# Reading side-chain replacements in a minibinder for a DUF6455 protein

An arginine on the first helix of the target, a DUF6455 domain-containing protein, forms salt bridges with three acidic side chains of a 94-residue minibinder. All structures here are model-generated, and every effect on binding is predicted from them rather than measured.

Target sequence: MCEARTLNRHAALVSRMAETLGLDLTQATREGRLSADAWRDAVLACTGCADPGDCMIWLADRHEAGAEAPPDYCRNAGLMAELARVATQEVSDGTAG

Starting binder: SERKKLRKAMIKFLKKIKEAMKKVKNGKEFFEAMEKAVDPLDDYDDKELEKVIFDGFLELFHLFIAGETPDSPIMKKAFNEFANKLEEIIKRLN

Modelled complex:
């Protein structure tokens, strides 16, 4: 079960990263913006992280205050930015007419 | 037999998942609980089994994060389908 355990640990990191960035995973999932396949891809990308030890420290430092972007080495920075951008676009897409 | 031992371990695994899902509050807790639930299966390194397990975790997680409770009909159906896929793996192992 070594591989399944590694995947679970990285899934927890991806989940914690999204929460630290203030992303609403429930809303993204319900609106179809975050599929099960996309989540699997994010976990796999996270297993390729250059510095998972720094990632855990980074997350611990920000557990209360949050953050606006992941650390530079995060392989999921693109996904996190896309989730944040789409959520912002939906809020600001309320045109007056 | 090895099949009988694997089936017993898988029953313990599924019971651990079911109990854990009643308590988890977020994605971090969900996957940490799933990691602990794998303990009965630690002696098994079959690649197909591990893939079915993690794919099953992701399917349950997808429903959990969407707001489904452990008792919802959709979640119960997903759990039963996961259990069925695991049983199919057991039947193929000698």
């Amino acid at each position: 079960m070594c591989e399944a355990r590694t995947l679970n640990r990285h899934a927890a990191l991806v989940s914690r990263m999204a929460e630290t960035l203030g992303l609403d995973l429930t809303q993204a999932t319900r609106e179809g913006r975050l599929s099960a396949d996309a989540w699997r891809d994010a976990v796999l990308a996270c297993t390729g992280c250059a510095d998972p030890g720094d990632c855990m420290i980074w997350l611990a430092d920000r557990h209360e205050a949050g953050a606006e972007a992941p650390p530079d080495y995060c392989r999921n920075a693109g996904l996190m930015a896309e989730l944040a951008r789409v959520a912002t676009q939906e809020v600001s897409d309320g045109t007056a007419g | 037999s090895e099949r009988k031992k694997l089936r017993k371990a898988m029953i313990k695994f599924l019971k651990k998942i079911k109990e854990a899902m009643k308590k988890v509050k977020n994605g971090k807790e969900f996957f940490e609980a799933m990691e602990k639930a794998v303990d009965p299966l630690d002696d098994y390194d079959d690649k197909e089994l591990e893939k079915v397990i993690f794919d099953g975790f992701l399917e349950l997680f997808h429903l959990f994060i969407a707001g489904e409770t452990p008792d919802s009909p959709i979640m119960k159906k997903a759990f039963n389908e996961f259990a069925n896929k695991l049983e199919e793996i057991i039947k193929r192992l000698n």

That arginine is target R5, and its partners are E35, D39 and D42 on binder helix 2. Binder helix 3 runs from target M1 past L7 and W39 to T29 and R30. Each variant is compared with the incumbent, the best design so far, and a replacement is carried forward only when it improves on that design.

## 1. E50->Q

The E50->Q variant is predicted to bind far worse than the starting design. On binder helix 3, E50 rests against target M1 and hydrogen-bonds to the backbone of target E3 and A4, despite the nearby negative charge of E3. Glutamine removes that repulsion, but the variant cannot be placed reliably on the target, so no new contacts are available to explain the loss.

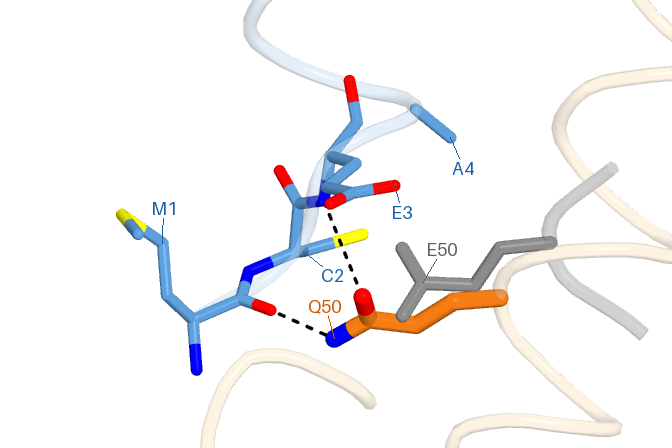
E50->Q near target M1, E3 and A4, with the old side chain gray, the new one orange and target residues blue. Throughout, dashed lines are the polar contacts of just the one model drawn; the text goes by what most predictions agree on, which may be fewer bonds.

## 2. G27->Q

Placed in the incumbent, G27->Q shifts predicted binding favorably. Glycine on binder helix 2 hardly reaches target S15, whereas glutamine hydrogen-bonds to it. The new bond, perhaps helped by glutamine's greater preference for helices, seems to outweigh some lost packing against target R9 and R16. Q27 is carried forward.

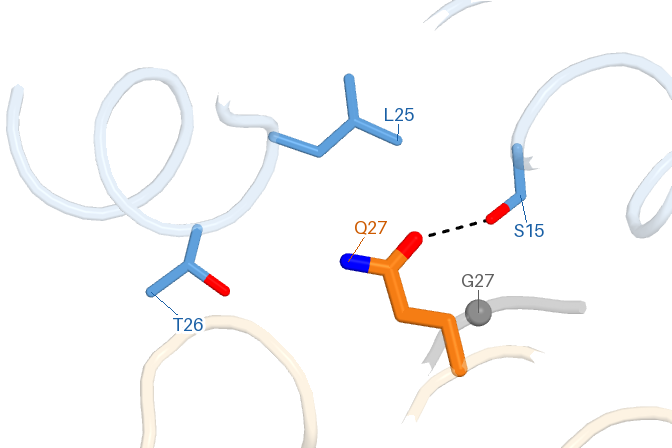
G27->Q with target S15, L25 and T26.

## 3. F31->V

In silico, the affinity of the F31->V variant declines sharply. On binder helix 2, the phenylalanine ring covers target A11, A12 and S15. Valine keeps the backbone hydrogen bond to target N8 but lies against only N8 and A12. It may suffer from covering less surface while offering no polar group in return, and its branched shape suits helices poorly.

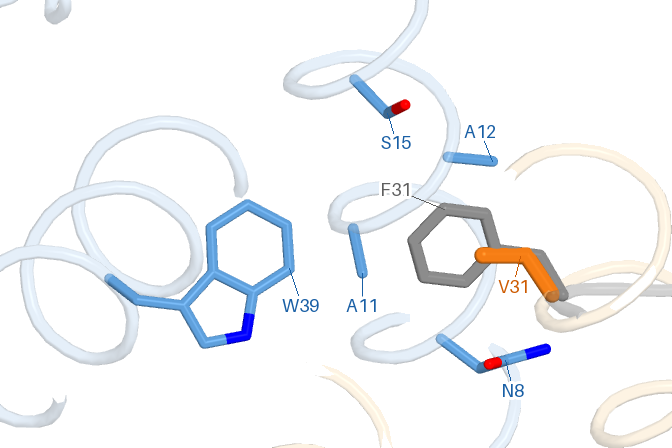
F31->V with target N8, A11, A12 and S15.

## 4. F54->N

Against the incumbent, F54->N is computed to bind more strongly. Phenylalanine on binder helix 3 touches target L7 and V43, and asparagine keeps only L7. However, binder L58 now settles against both, and binder L41 gains a backbone hydrogen bond with target M1. Although a few other contacts disappear, the smaller side chain may let its neighbors fit better. N54 joins the incumbent.

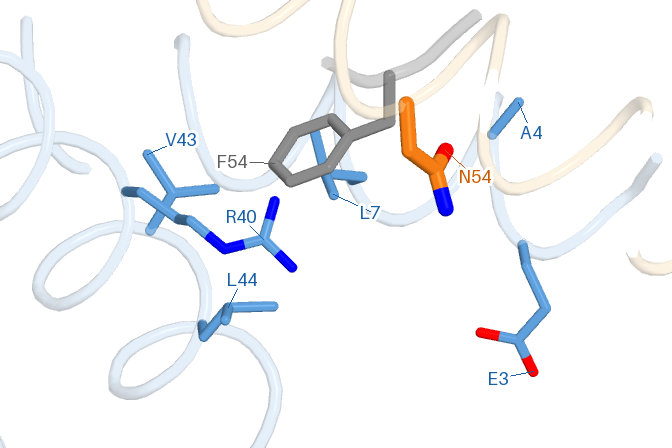
F54->N with target L7, R40 and V43.

## 5. E35->R

In the model, E35->R appears to compromise binding severely. Glutamate on binder helix 2 forms salt bridges with target R5 and R9. Arginine loses both and merely grazes target N8. The likely cause is charge reversal, which puts a positive side chain beside two positive target residues.

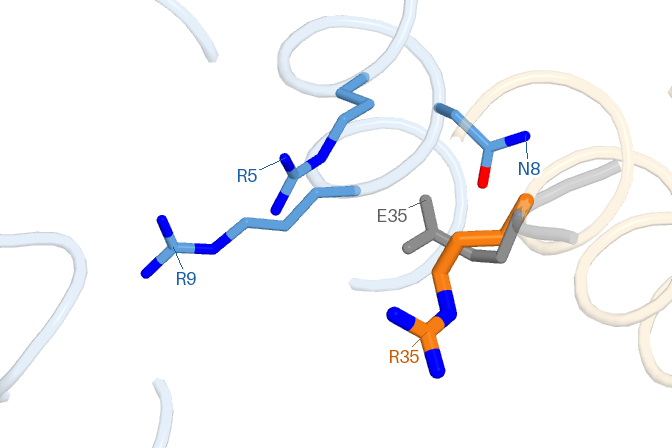
E35->R with target R5, N8 and R9.

## 6. V38->L

If you make V38->L in this binder, predicted binding goes up. Valine on helix 2 contacts only target R5, while the longer leucine also reaches target A4. Hydrogen bonds appear from binder E35 to target N8 and from binder E50 to the backbone of target E3 and A4, suggesting a snugger fit along this target helix. L38 is kept.

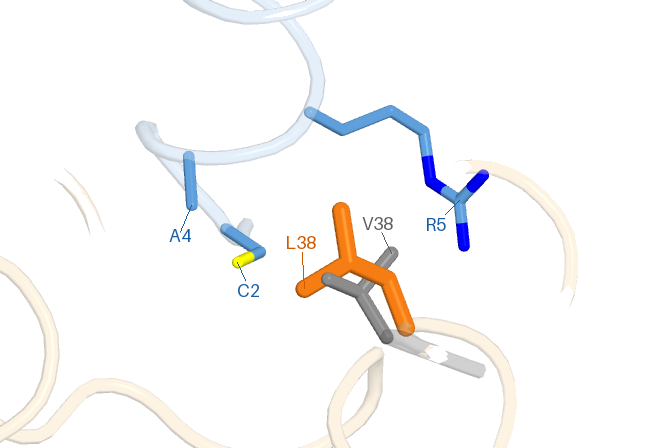
V38->L with target C2, A4 and R5.

## 7. H62->Y

The modelled binding of the H62->Y variant is judged equivalent to the incumbent's. On binder helix 3, either ring nestles among target T29, S35, A36 and W39 and hydrogen-bonds to the backbone of target L34. Tyrosine adds a bond to the backbone of target A36 without evident benefit, so H62 stays.

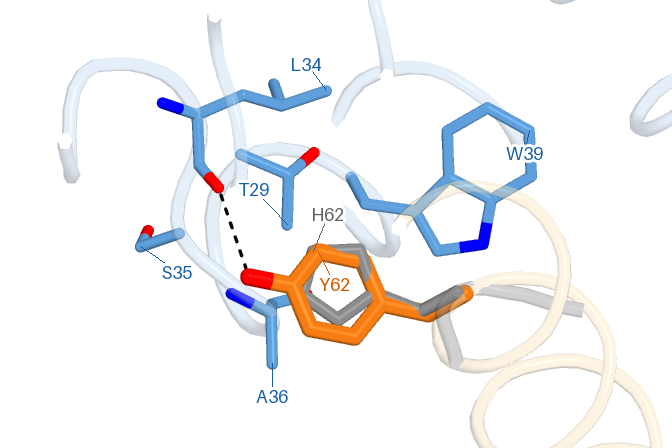
H62->Y with target T29, L34, S35, A36 and W39.

## 8. Y44->H

Introducing Y44->H leaves predicted binding where it is. In the incumbent, this binder loop tyrosine has no lasting contact with the target. Histidine makes a backbone-to-backbone hydrogen bond with target M1, but such a bond requires no particular side chain, which may explain the tie.

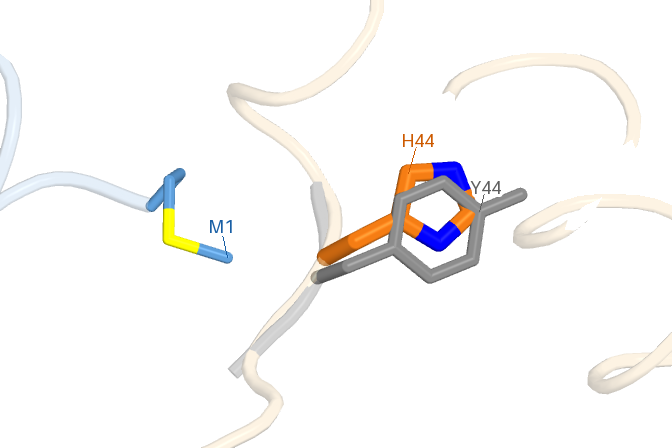
Y44->H with target M1.

## 9. F31->S

The computed affinity of the F31->S variant is on par with the incumbent's. The binder's ring at this stage lies against target N8, R9 and A12. Serine gives up that packing, keeps the backbone hydrogen bond to N8 and adds another through its hydroxyl. This polar contact, which valine cannot make, plausibly compensates for the ring.

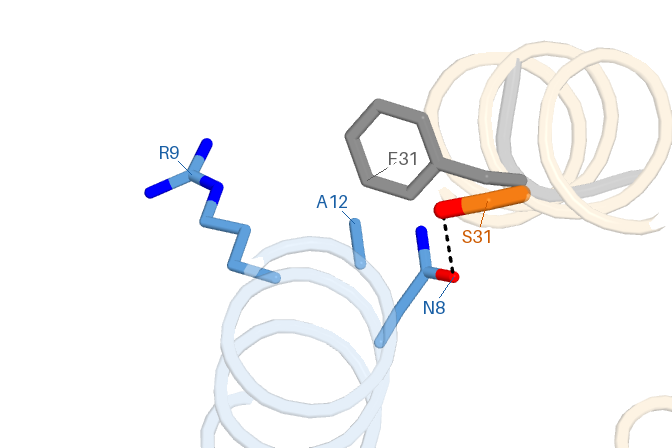
F31->S with target N8, R9 and A12.

## 10. D39->Q

D39->Q and the incumbent are equivalent in predicted binding. Aspartate on binder helix 2 forms a salt bridge with target R5, which glutamine only brushes. Binder E35 and D42 still pair with that arginine, so a third negative charge may add little.

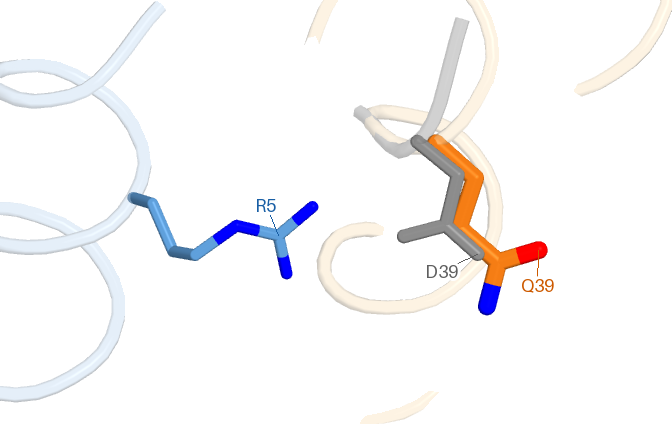
D39->Q with target R5.

## 11. D42->E

By the calculation, D42->E appears to be neutral. Glutamate lengthens this side chain on binder helix 2 by one carbon and preserves the salt bridge with target R5. The flexible arginine can presumably accommodate either reach, and D42 remains.

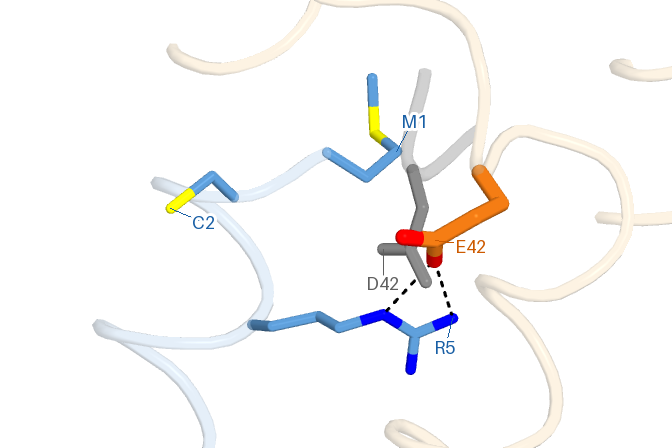
D42->E with target M1, C2 and R5.

## 12. L58->G

If you make L58->G, predicted binding goes down steeply. Leucine on binder helix 3 fits against target L7, R40 and V43, and its backbone hydrogen-bonds to target W39. Glycine holds none of these contacts. The binder also shifts position, with F31 and E35 losing interactions with target N8. The leucine therefore looks like an anchor, though glycine may also loosen the helix.

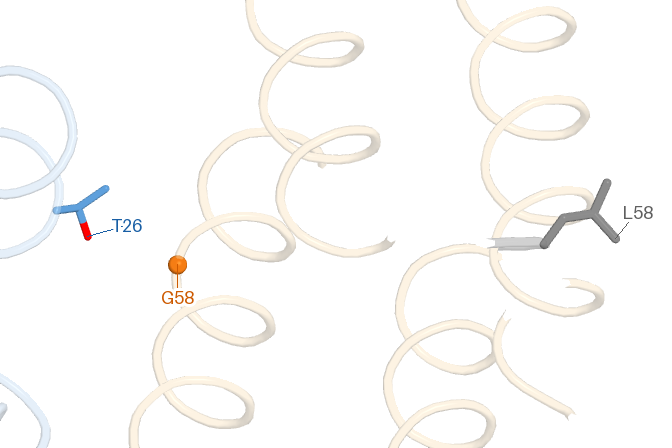
L58->G with target T26, the old binder overlaid on the new pose.

## 13. A66->L

Compared with the incumbent, the A66->L variant's modelled binding is judged far worse. On binder helix 3, both residues touch target T29 and make a backbone hydrogen bond to target R30. With leucine, however, binder H62 loses its hold on target L34 and S35. There may be too little room here for a larger side chain.

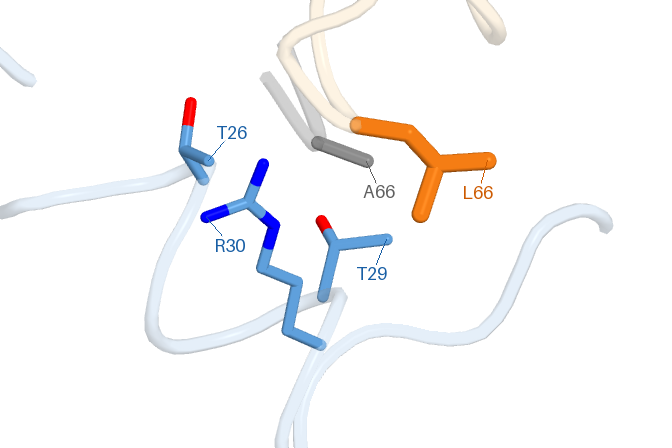
A66->L with target T26, T29 and R30.

## 14. F61->L

In the incumbent, F61->L shifts predicted binding unfavorably. Phenylalanine on binder helix 3 spans target A11, A12 and W39, but leucine reaches only W39. Binder F31 trades its packing on target N8 and R9 for A11 and S15, and binder E35 loses its hydrogen bond to N8. The broad ring probably fills the space between the target's helices better.

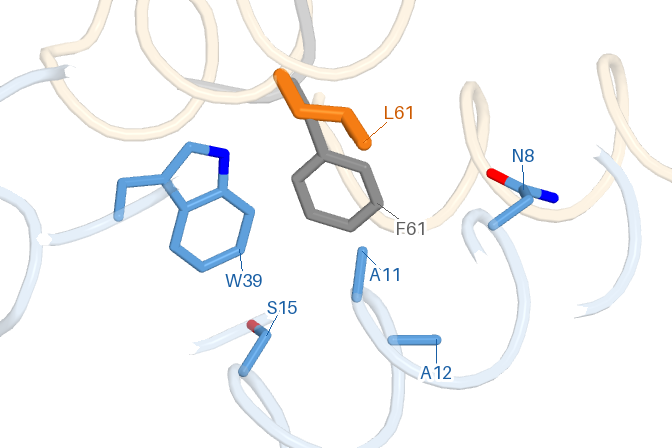
F61->L with target A11, A12 and W39.

## 15. F31->N

In silico, the F31->N variant matches the incumbent's affinity. Asparagine loses the ring's packing against target N8, R9 and A12, but keeps the existing backbone bond and adds hydrogen bonds to both the side chain and backbone of N8. As with serine, polar contacts seem to substitute for buried surface. The binder retains F31.

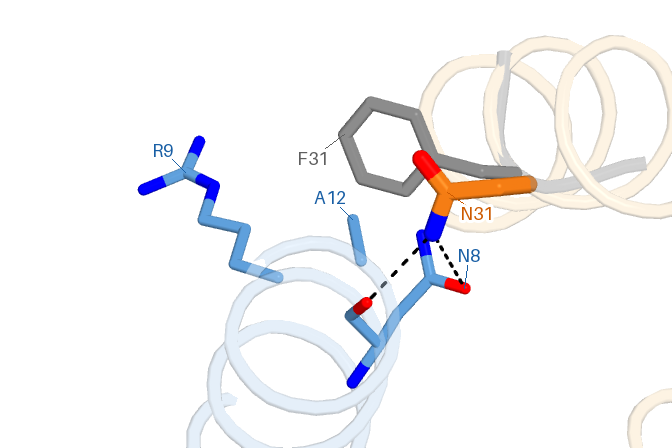
F31->N with target N8, R9 and A12.

## 16. A66->E

Against the incumbent, A66->E is predicted to bind much more weakly. Glutamate keeps alanine's contact with target T29 and its backbone bond to target R30, so the contacts do not explain the drop. No salt bridge forms with R30. Taken with the leucine variant, this suggests that binder position 66 needs to stay small.

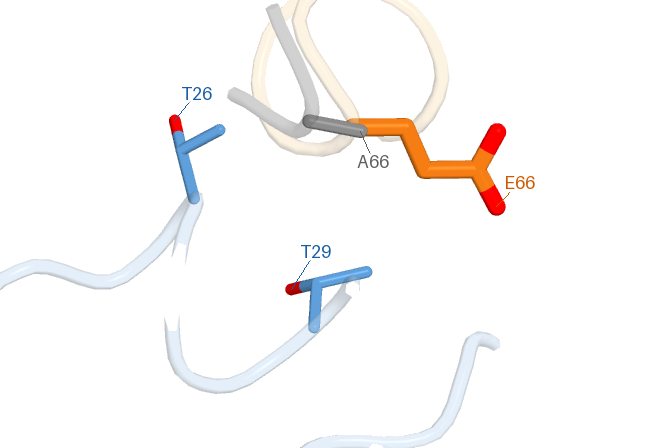
A66->E with target T26 and T29.

## 17. E50->I

According to the model, E50->I appears neutral for binding. Isoleucine gives up glutamate's hydrogen bonds to the backbone of target E3 and A4. It also removes the charge repulsion with E3 and lies against target M1 as well as E3, so gains and losses may cancel.

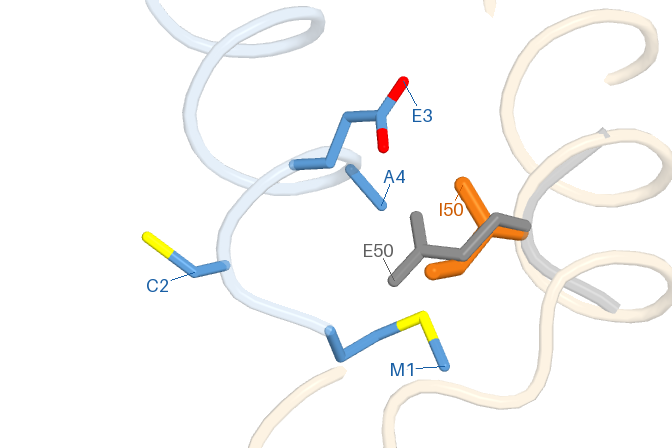
E50->I with target M1, E3 and A4.

## 18. F57->N

If you make F57->N, expected binding goes up. Phenylalanine on binder helix 3 simply leans on target N8, whereas asparagine hydrogen-bonds to it and contacts target L7. An amide is probably a better partner for the polar N8, even though binder E50 loses its bonds to the target backbone and binder F61 loses touch with target A12. N57 is carried forward.

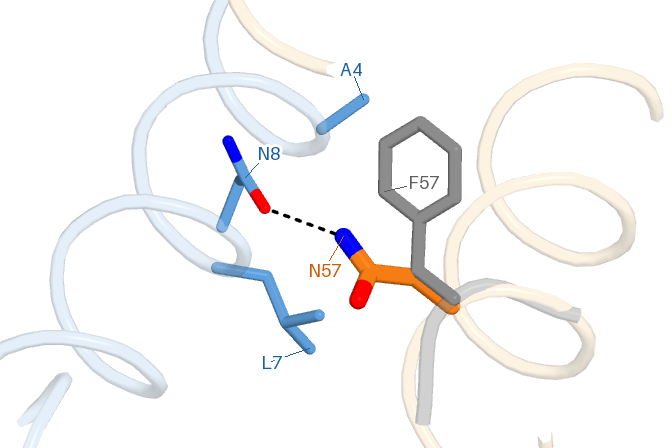
F57->N with target A4, L7 and N8.

## 19. E50->D

The E50->D variant's predicted binding is judged equivalent to the incumbent's. The shorter aspartate still touches target E3 and sits near its negative charge, but both it and binder L49 lose contact with target M1. That packing seems dispensable here, and E50 stays.

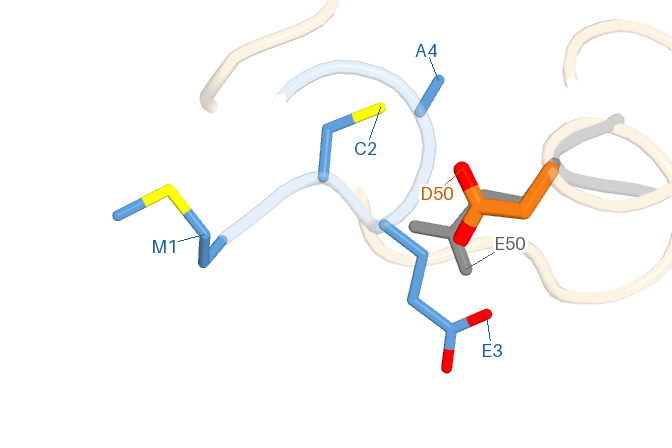
E50->D with target M1, E3 and A4.

## The best design

The final incumbent combines G27->Q, V38->L, F54->N and F57->N. It is predicted to bind far better than the starting design, and its interface is modelled with confidence.

Final binder: SERKKLRKAMIKFLKKIKEAMKKVKNQKEFFEAMEKALDPLDDYDDKELEKVINDGNLELFHLFIAGETPDSPIMKKAFNEFANKLEEIIKRLN

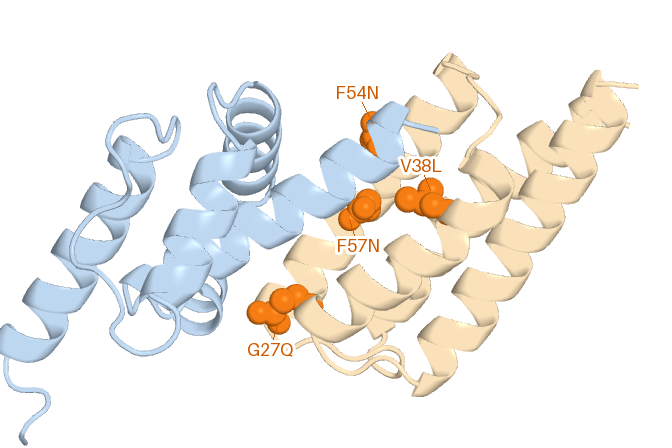
The final complex, with the target pale blue, the binder pale orange and the side chains that differ from the start as orange spheres.

## What this target wants from a binder

On binder helix 2, the predictions favor negative charge facing target R5 and R9, notably from E35. Position 42 accepts either acid, and position 39 can lose its charge while the other two remain. Glutamine at 27 is favored for reaching target S15, and leucine at 38 for covering target A4 and R5. Position 31 accepts either a phenylalanine ring or a small polar residue that hydrogen-bonds to target N8.

On binder helix 3, the predictions favor hydrophobic bulk at L58 and F61, against the patch around target L7, A11, W39 and V43. Just before them, at 54 and 57, asparagine is preferred to phenylalanine. Histidine and tyrosine serve equally at 62, while 66 favors the small alanine.

The replacements predicted to cost binding are arginine at 35, valine at 31, glycine at 58, leucine at 61, and leucine or glutamate at 66. Binder position 50 supports no simple rule: glutamine fares far worse in the starting design, yet isoleucine and aspartate are tolerated in later incumbents, so a replacement there is best judged in the design that will carry it.